# Reading a nanobody interface through its mutants

The target is a DUF503 domain-containing protein from Acidobacteriota.

Target sequence: MTVGIYSFELHLPAARSLKDKRQVLRRLKDRLRAHHNVAVAETGEYQELWQRAALMVVSVADRREPLERLFEAVYREAQSHVPGQLIEGGIEYLDGADGGAGGWGEAWE

Starting nanobody, numbered sequentially along the chain: QVQLVESGGGLVQAGGSLRLSCAASGFDRGAQLVAWFRRAPGKEREFVAYIILPAGDTEYTDSVKGRFTISRDHAKNTVSLQMNSLRPEDTAVYYCAKFVVSRKRSSWYWGQGTRVTVSA

The two are predicted to dock like this:
Amino acid sequence: MTVGIYSFELHLPAARSLKDKRQVLRRLKDRLRAHHNVAVAETGEYQELWQRAALMVVSVADRREPLERLFEAVYREAQSHVPGQLIEGGIEYLDGADGGAGGWGEAWE
Amino acid sequence: QVQLVESGGGLVQAGGSLRLSCAASGFDRGAQLVAWFRRAPGKEREFVAYIILPAGDTEYTDSVKGRFTISRDHAKNTVSLQMNSLRPEDTAVYYCAKFVVSRKRSSWYWGQGTRVTVSA
């Protein structure tokens, strides 16, 4: 199984308070969780700013391809519900891939 | 800068329990994902469980659901994997991994692993 992490930022120029931001984020997170098999969390970097948020969307699948399709669908839904203010971050995978295997070689003997 | 150290591995009989711990050095104020992976002899590394901090959301691979629990130890700032009802097929090296979310520098950090052997 592979863990996929999709991160992105939101600019919320219409938010007038942290309460406004929380309400927008709560609606978005609830929609994403309802429509997709994902966990959604706000990262802490912008929690004190009402016009900016960073989100992390996490899921697991047997392969990367279903996760790629899932995160594309998440992106499209998020973009449609936060008009024009989504900044894509990227998709990262945690699996058995050799690219991140440096520093953990061991013998089973 | 970020270092992960696993502990708690050992030899245990089937049906027994072990508690693995993952200690991290270095601070991270943003969201982070901490996961356990394992590699059995002759097999590829596989996902076991994750926890998303600080929110606490968790997920498990199907074969360990109801037997393993991932949690944060607030007192020591560690992530633990409680493994109950252990089976011989749980025999593996268990690795802690941490993913730090950053707009430009998302990175994976891996521990060296801790060996778990479950005897019949």
């Amino acid at each position: 199984m592979t863990v996929g992490i999709y991160s992105f930022e939101l600019h919320l120029p219409a938010a007038r308070s942290l309460k406004d931001k929380r309400q927008v984020l709560r609606r978005l997170k609830d929609r994403l969780r309802a429509h997709h098999n994902v966990a959604v969390a706000e990262t802490g970097e912008y929690q004190e700013l009402w016009q900016r948020a960073a989100l992390m969307v996490v899921s697991v699948a047997d392969r990367r391809e279903p996760l790629e399709r899932l995160f594309e669908a998440v992106y499209r839904e998020a973009q449609s519900h936060v008009p024009g203010q989504l900044i894509e971050g990227g998709i990262e995978y945690l699996d058995g891939a050799d690219g991140g295997a440096g520093g953990w070689g061991e013998a089973w003997e | 800068q970020v270092q992960l150290v696993e502990s708690g591995g050992g030899l245990v009989q089937a049906g027994g329990s072990l508690r693995l711990s993952c200690a991290a050095s270095g601070f991270d104020r943003g969201a982070q994902l901490v996961a356990w992976f394992r590699r059995a002899p002759g097999k590829e590394r596989e996902f076991v469980a994750y926890i998303i901090l600080p929110a606490g959301d968790t997920e498990y691979t199907d074969s360990v659901k109801g037997r393993f629990t991932i949690s944060r130890d607030h007192a020591k700032n560690t992530v633990s994997l409680q493994m109950n009802s252990l089976r011989p097929e749980d025999t593996a090296v268990y690795y802690c991994a941490k993913f730090v979310v950053s707009r430009k520098r998302s990175s994976w950090y891996w521990g060296q692993g801790t060996r778990v052997t479950v005897s019949a």

Every structure and outcome here is a model's prediction, not an experimental measurement.

## The CDR3 and CDR1 loops

Consider K104R, at a binder CDR3 lysine with no steady target contact. Does it raise, lower, or preserve binding?

Prediction: Roughly preserves it. Arg104 also finds no lasting partner, although binder Arg45 gains a hydrogen bond to the backbone of target Asp98. Only improvements are carried forward, so the starting design remains the reference, the best so far.

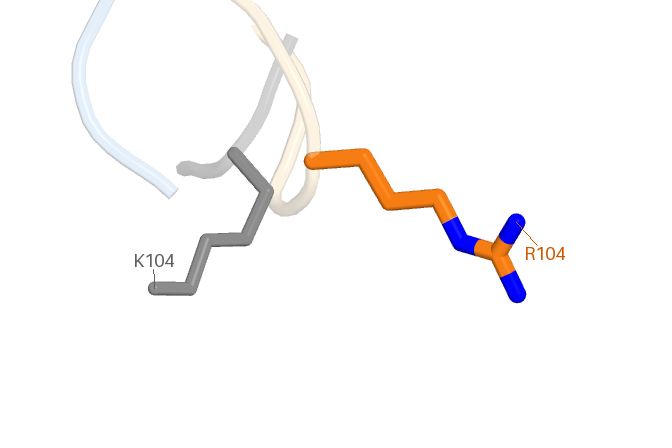
K104R has no target residue near enough to draw; close-ups show old side chains in gray, new ones in orange and target residues in blue. Dashes in these pictures mark polar contacts in a single prediction; the description keeps to bonds found in a majority of the models.

Binder Ala31 rests on target Thr43, Glu59 grazes target Val60, Phe99 meets target Ile5 and Glu92, and Arg103 lies near the target's similarly charged Arg52. Is A31S/E59L/F99L/R103W an upgrade?

Prediction: No, a downgrade, with no reliable placement on the target. Losing the Phe99 ring may outweigh any relief of charge repulsion, but no change is isolated.

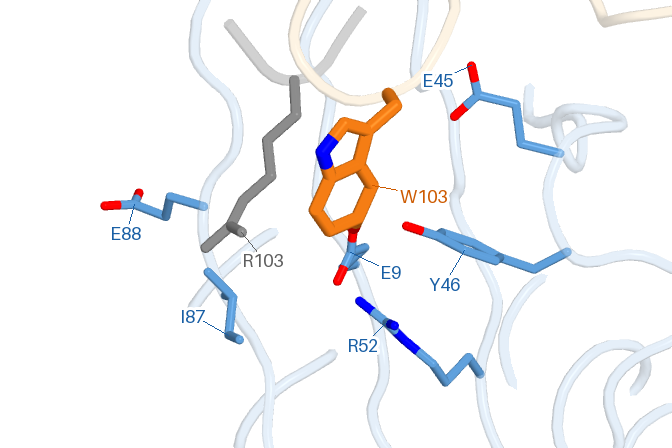
R103W, with target residues including Glu45, Tyr46 and Arg52.

G30L/A31K/L33D/D57N alters binder Leu33, which packs against target Ile5 and Val58, and Ala31, on target Thr43. Binder Gly30 only brushes target Gly44, as Asp57 does target Ala39 and Val40. Does this mutant weaken or strengthen the association?

Prediction: Weakens it greatly, leaving no convincing bound arrangement. Burying a charged aspartate among hydrophobic side chains is one plausible cost.

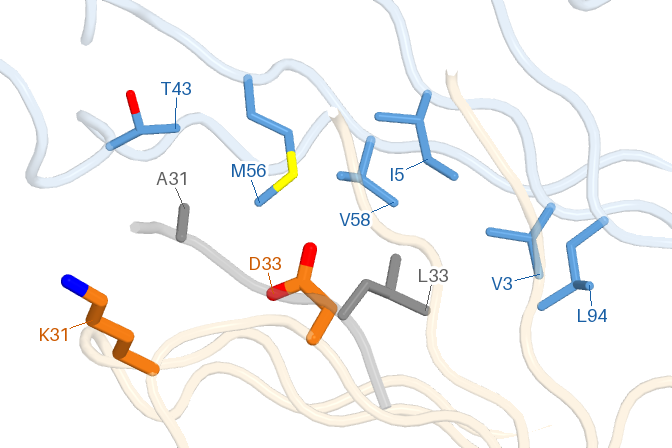
L33D and A31K laid onto the reference pose, near target Ile5, Thr43 and Val58.

## CDR2 and the hydrophobic strands

Binder Tyr50 covers target Val58 and Val60, Ile52 meets target Val58, and Trp108 lies against target Ile5, Tyr93 and Leu94. Is binding better after Y50W/I52L/D57I/W108V, which also replaces the peripheral Asp57, or not?

Prediction: Not. It is far worse, and no dependable pose emerges. The replacements are all hydrophobic, suggesting that shape matters as well as greasiness.

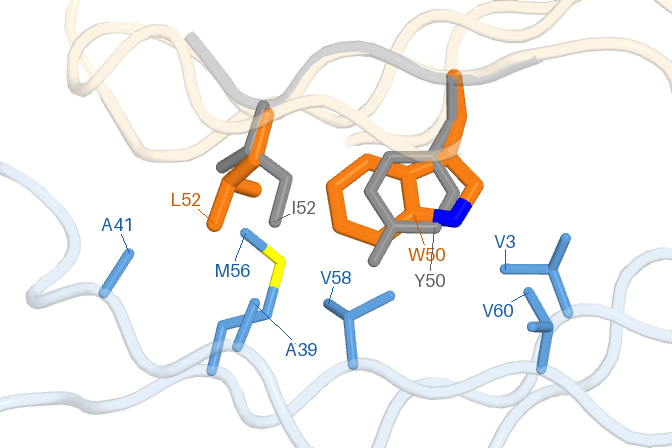
Y50W and I52L laid onto the reference pose, near target Met56, Val58 and Val60.

Consider G30K/Y50D/I52T/D57G, which replaces both CDR2 residues on target Val58 and the binder's lightly touching Gly30 and Asp57. Does it raise, lower, or preserve binding?

Prediction: Lowers it sharply, and the binder cannot be placed with confidence. Aspartate and threonine probably make poor covers for the target's valines, though the other changes may contribute.

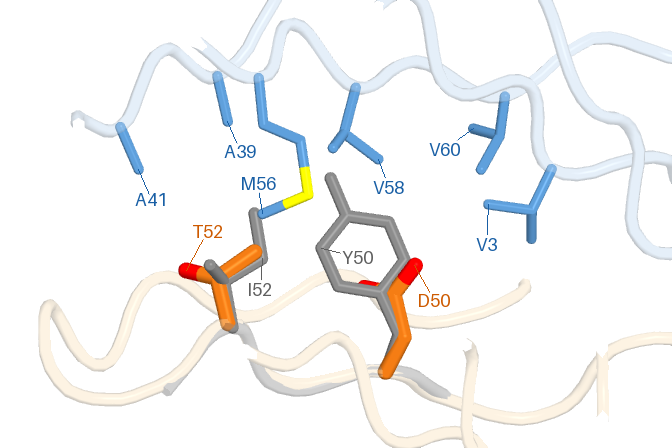
Y50D and I52T laid onto the reference pose, near target Val3, Val58 and Val60.

Binder Asp57 only skims target Ala39 and Val40. Is D57I alone an upgrade?

Prediction: No, more of a sidegrade. Isoleucine skims the same pair, so this position seems too lightly engaged for its charge to matter much.

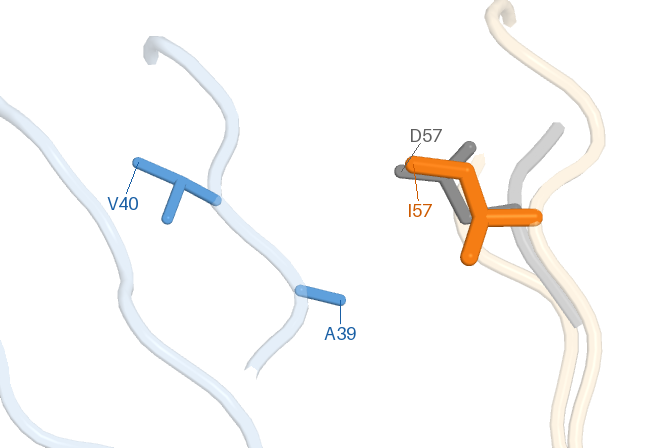
D57I beside target Ala39 and Val40.

L33F enlarges the CDR1 leucine lying on target Ile5 and Val58. Does it weaken or strengthen the association?

Prediction: Does neither. The ring keeps those contacts and adds target Val3 and Met56, while binder Arg45 and Trp110 lose target Trp104. The gains and losses may cancel, and Leu33 stays.

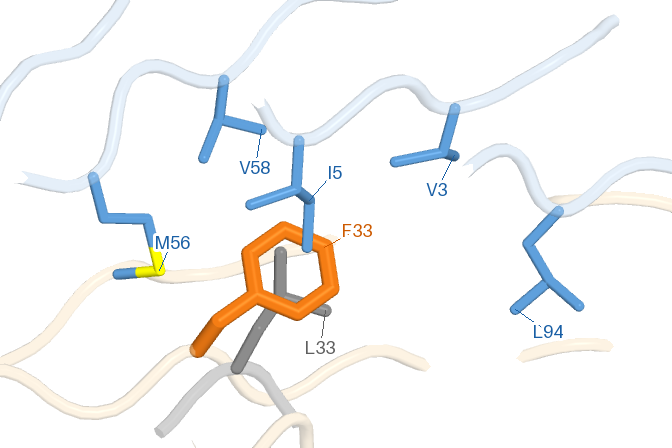
L33F among target Val3, Ile5, Met56, Val58 and Leu94.

A35I/Y50N/D57L/F99W alters binder Tyr50, on the target's valines, and Phe99, on target Ile5 and Glu92. Binder Asp57 is marginal, and Ala35 has no steady contact. Is binding better, or not?

Prediction: Not. It is much worse, with no trustworthy pose. Small, polar asparagine may leave the valines uncovered, although crowding by the larger replacements is also possible.

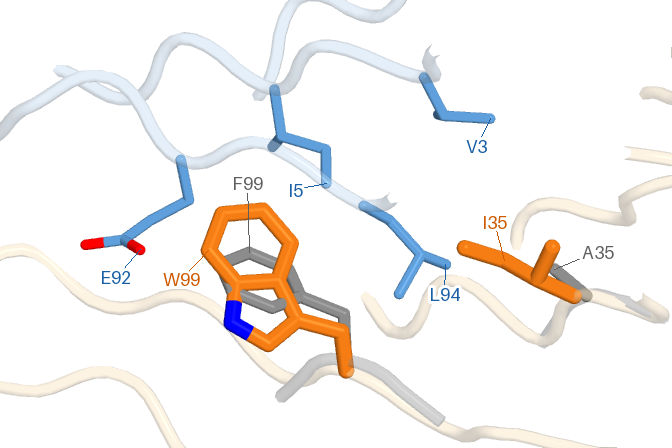
F99W and A35I laid onto the reference pose, near target Val3, Ile5, Glu92 and Leu94.

Consider R29K/Y50N/D57I/S106N. Besides Tyr50 and Asp57, it replaces binder Arg29 and Ser106, which graze target Gly44 and Glu92 respectively. Does it raise, lower, or preserve binding?

Prediction: Lowers it greatly, again without a settled pose. D57I is neutral alone and only Tyr50 makes substantial contact, so losing its ring is the leading suspect.

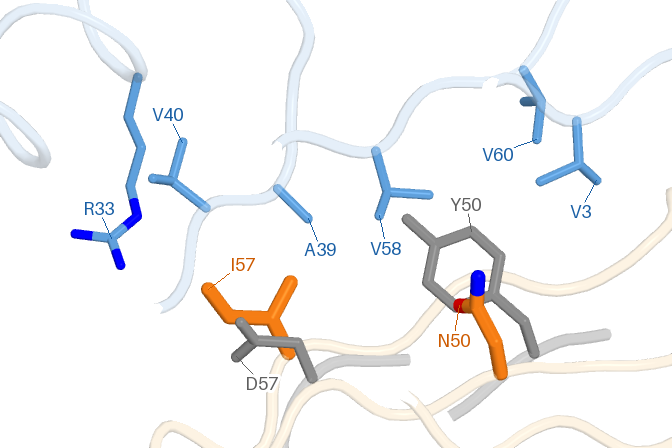
Y50N and D57I, with target Ala39, Val40, Val58 and Val60.

## CDR3 and the target's sheet

In CDR3, Val101 touches target Thr43 and Met56, Lys104 has no steady partner, Ser106 grazes target Glu92, and Trp108 covers target Ile5, Tyr93 and Leu94. Is V101M/K104R/S106R/W108T an upgrade?

Prediction: Yes, a large upgrade, and all four changes enter the reference. The binder shifts, and Met101 reaches target Ser7, Thr43, Ala54 and Leu55. Arg106 lies against target Gly89 and hydrogen-bonds to its backbone, Thr108 retains target Leu94, and Arg104 remains unpaired. Binder Ile52 and Phe99 also gain target Met56. Longer side chains at 101 and 106, with less bulk at 108, may seat the loop better.

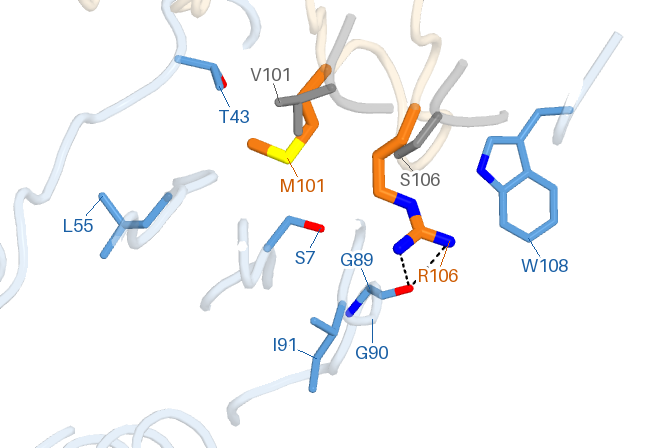
V101M and S106R, with target Ser7, Thr43, Leu55 and Gly89.

R106S removes the binder arginine that holds the backbone of target Gly89. Does it weaken or strengthen the association?

Prediction: Weakens it. Serine hydrogen-bonds to target Glu92 instead, and binder Ser102 and Arg103 gain polar contacts with target Glu45. However, binder Ile52 loses target Met56, and Trp110 loses target Leu94. This isolates a contribution from Arg106, probably through its reach.

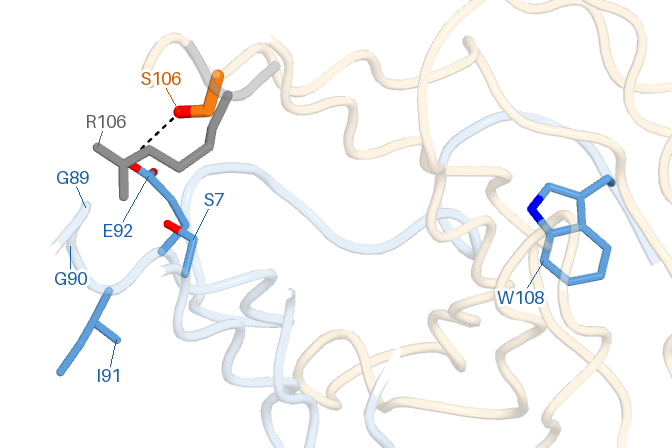
R106S beside target Gly89, Gly90, Ile91 and Glu92.

## Contacts across the three loops

In the reference, binder Tyr50 spans target Val3, Val58 and Val60. Is binding better after Y50V, or not?

Prediction: Not. It is far worse. Valine makes no lasting target contact and the binder shifts. Though hydrophobic, it appears too short to replace the ring.

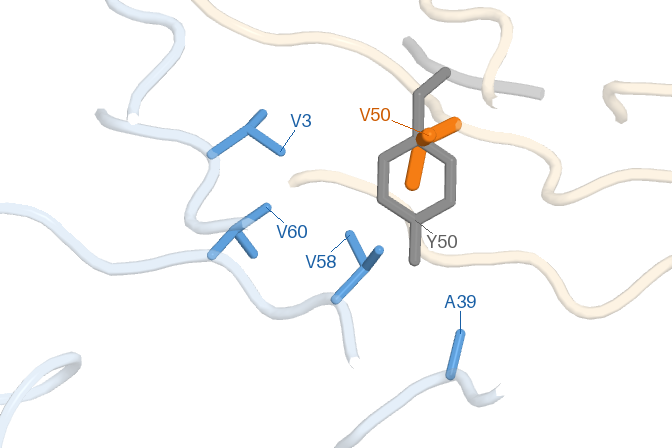
Y50V opposite target Val3, Ala39, Val58 and Val60.

Consider S102N, at a CDR3 serine that just reaches target Glu45. Does it raise, lower, or preserve binding?

Prediction: Lowers it. Asparagine touches Glu45 just as lightly, so local contacts do not explain the drop. Elsewhere, binder Ile52 and Trp110 lose target Met56 and Leu94 respectively.

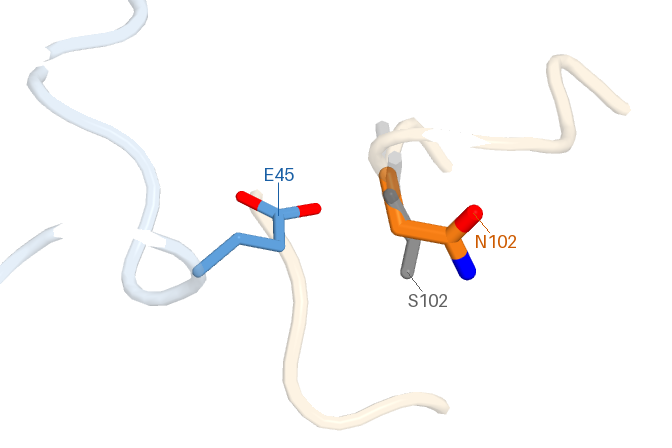
S102N beside target Glu45.

Binder Ala31 rests on target Thr43 and Met56, and Arg103 meets target Glu45 through packing and a backbone hydrogen bond. Binder Arg104 is unpaired, while Arg106 holds target Gly89. Is A31S/R103G/R104G/R106S an upgrade?

Prediction: No, a downgrade. Ser31 gains hydrogen bonds with target Glu42 and Thr43, and Ser106 with target Glu92, but the glycines merely brush target Glu45 and Glu9. R106S is unfavorable alone, and consecutive glycines may also loosen the loop.

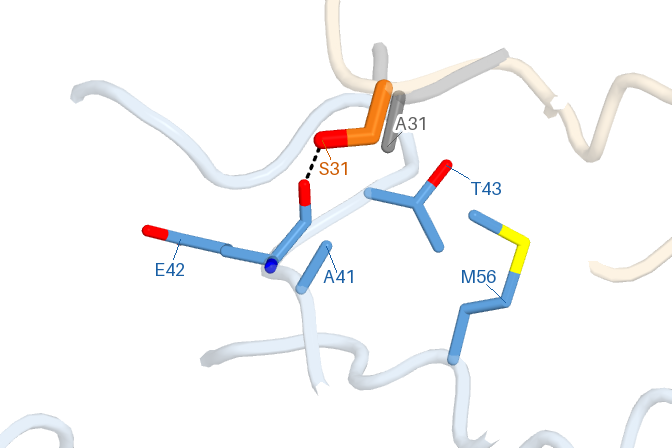
A31S, with target Ala41, Glu42, Thr43 and Met56.

Y50F/I52L/F99Y/S102G alters binder Tyr50 on the target's valines, Ile52 on target Met56 and Val58, Phe99 on target Ile5, Met56 and Glu92, and Ser102 near target Glu45. Does it weaken or strengthen the association?

Prediction: Does neither, so the reference stands. In a shifted pose, Phe50 covers target Ala39, Val58 and Val60, while Leu52 meets target Ala39 through Ala41 and Val58. Tyr99 and Gly102 keep their predecessors' contacts. The ring at 50 seems to matter more than its hydroxyl.

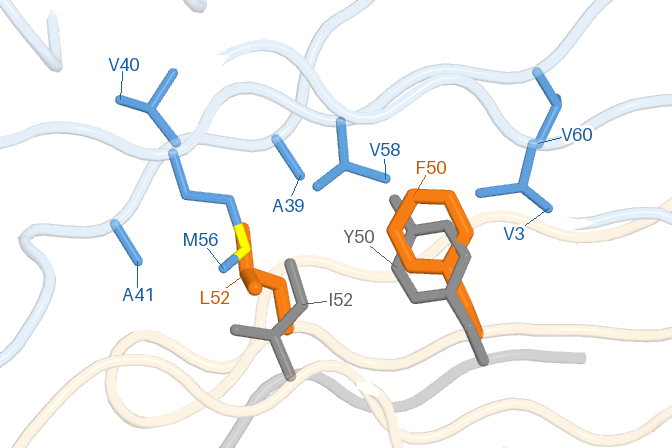
I52L and Y50F, with target Ala39, Val40, Ala41, Val58 and Val60.

Binder Arg104 has no steady target partner in the reference. Is binding better after R104K, or not?

Prediction: Not. It is worse. Lysine is equally unpaired, while binder Arg103 gains a hydrogen bond to target Tyr46 and approaches the target's positive Arg52. Repulsion might contribute, but the contacts give no clear explanation. Since K104R is neutral in the starting design, the preference apparently depends on the surrounding loop.

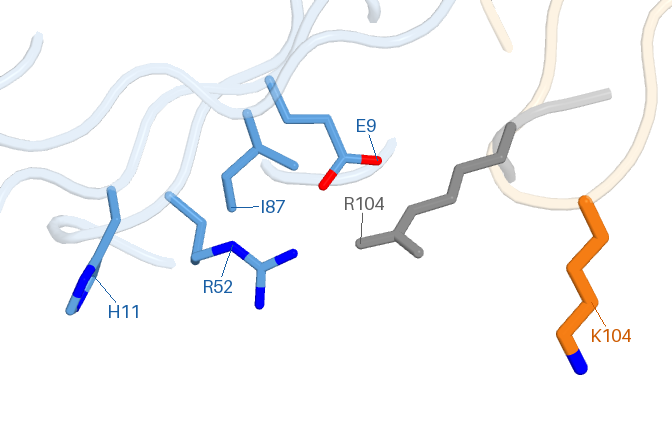
R104K, with target Glu9, His11, Arg52 and Ile87.

Binder Pro54, in CDR2, makes no lasting contact with the target. Consider P54S: does it raise, lower, or preserve binding?

Prediction: Raises it, and this mutant becomes the reference. Serine only grazes target Ala41 and Glu42. Binder Asp57 now packs against target Ala39 and Ser102 hydrogen-bonds to target Glu45, though Leu33 loses target Ile5 and Met101 loses target Thr43. Releasing proline's backbone constraint may help indirectly.

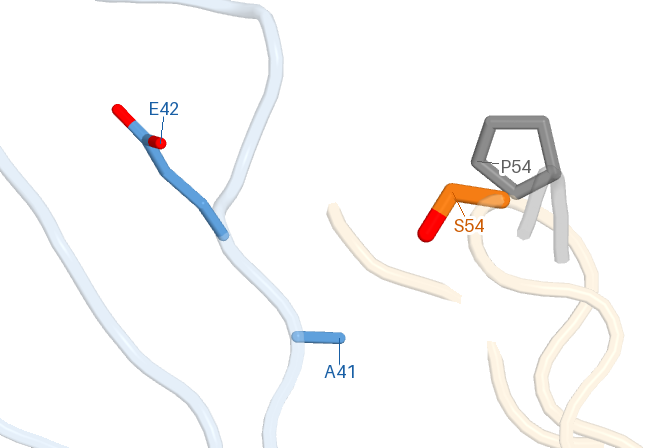
P54S beside target Ala41 and Glu42.

Binder Gly30 brushes target Thr43 and Glu45, Ala31 rests on target Thr43 and Met56, and Met101 covers target Ser7, Ala54, Leu55 and Met56. Binder Arg106 holds target Gly89 and now forms a salt bridge with target Glu92. Is G30S/A31G/M101V/R106S an upgrade?

Prediction: No, a downgrade. The binder shifts, with Ser30, Gly31 and Val101 making only glancing contacts. Ser106 hydrogen-bonds to target Glu92, and binder Arg104 loses the salt bridge it makes with target Glu9 in the reference. Shorter CDR3 side chains probably contribute, consistent with R106S alone.

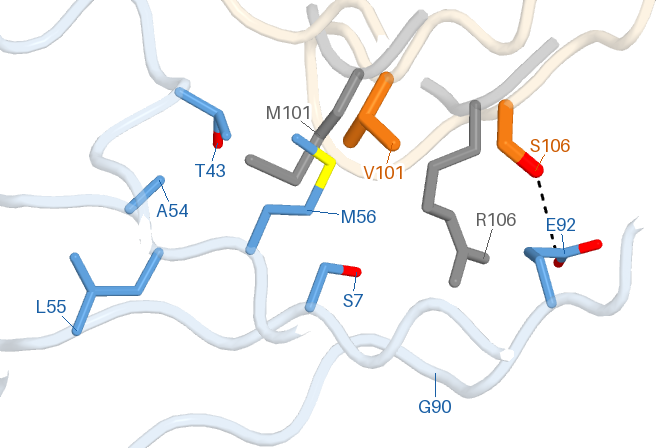
R106S and M101V, with target Ser7, Ala54, Leu55, Met56 and Glu92.

## The whole interface

The best design carries P54S/V101M/K104R/S106R/W108T. Its modelled interface is confident, and it is predicted to bind far better than the start.

Final sequence: QVQLVESGGGLVQAGGSLRLSCAASGFDRGAQLVAWFRRAPGKEREFVAYIILSAGDTEYTDSVKGRFTISRDHAKNTVSLQMNSLRPEDTAVYYCAKFVMSRRRRSTYWGQGTRVTVSA

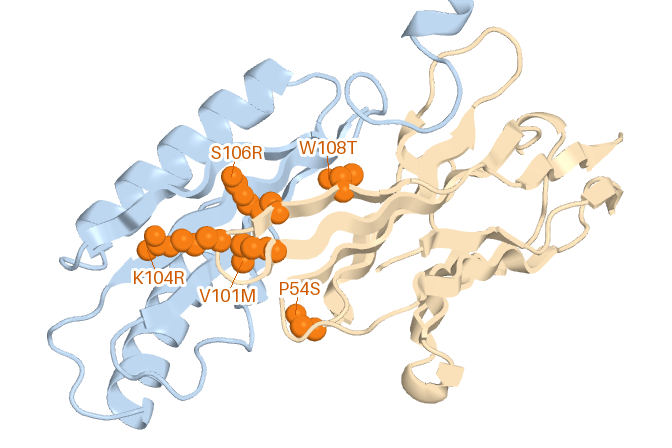
The final complex, with the target pale blue, the binder pale orange and side chains that differ from the start as orange spheres.

The predictions favor hydrophobic cover over the target's strands, especially Val3, Ile5, Met56, Val58, Val60 and Leu94. Binder Leu33, Tyr50, Ile52 and Phe99 supply it, together with framework Phe37, Phe47 and Trp110. Position 50 appears to need a tyrosine- or phenylalanine-sized ring, while 33 accepts leucine or phenylalanine.

In CDR3, they favor reach and positive charge: Arg106 toward target Gly89 and Glu92, and Arg104 toward target Glu9. Single reversions support both arginines, whereas Met101 and Thr108 are supported only as part of a group. Serine is preferred to asparagine at binder position 102, and to proline at 54 in CDR2.

The predictions argue against a small side chain at binder position 50 and against shortening Arg106. Less directly, mutants with several changes warn against placing charged or small polar residues over the target's valines.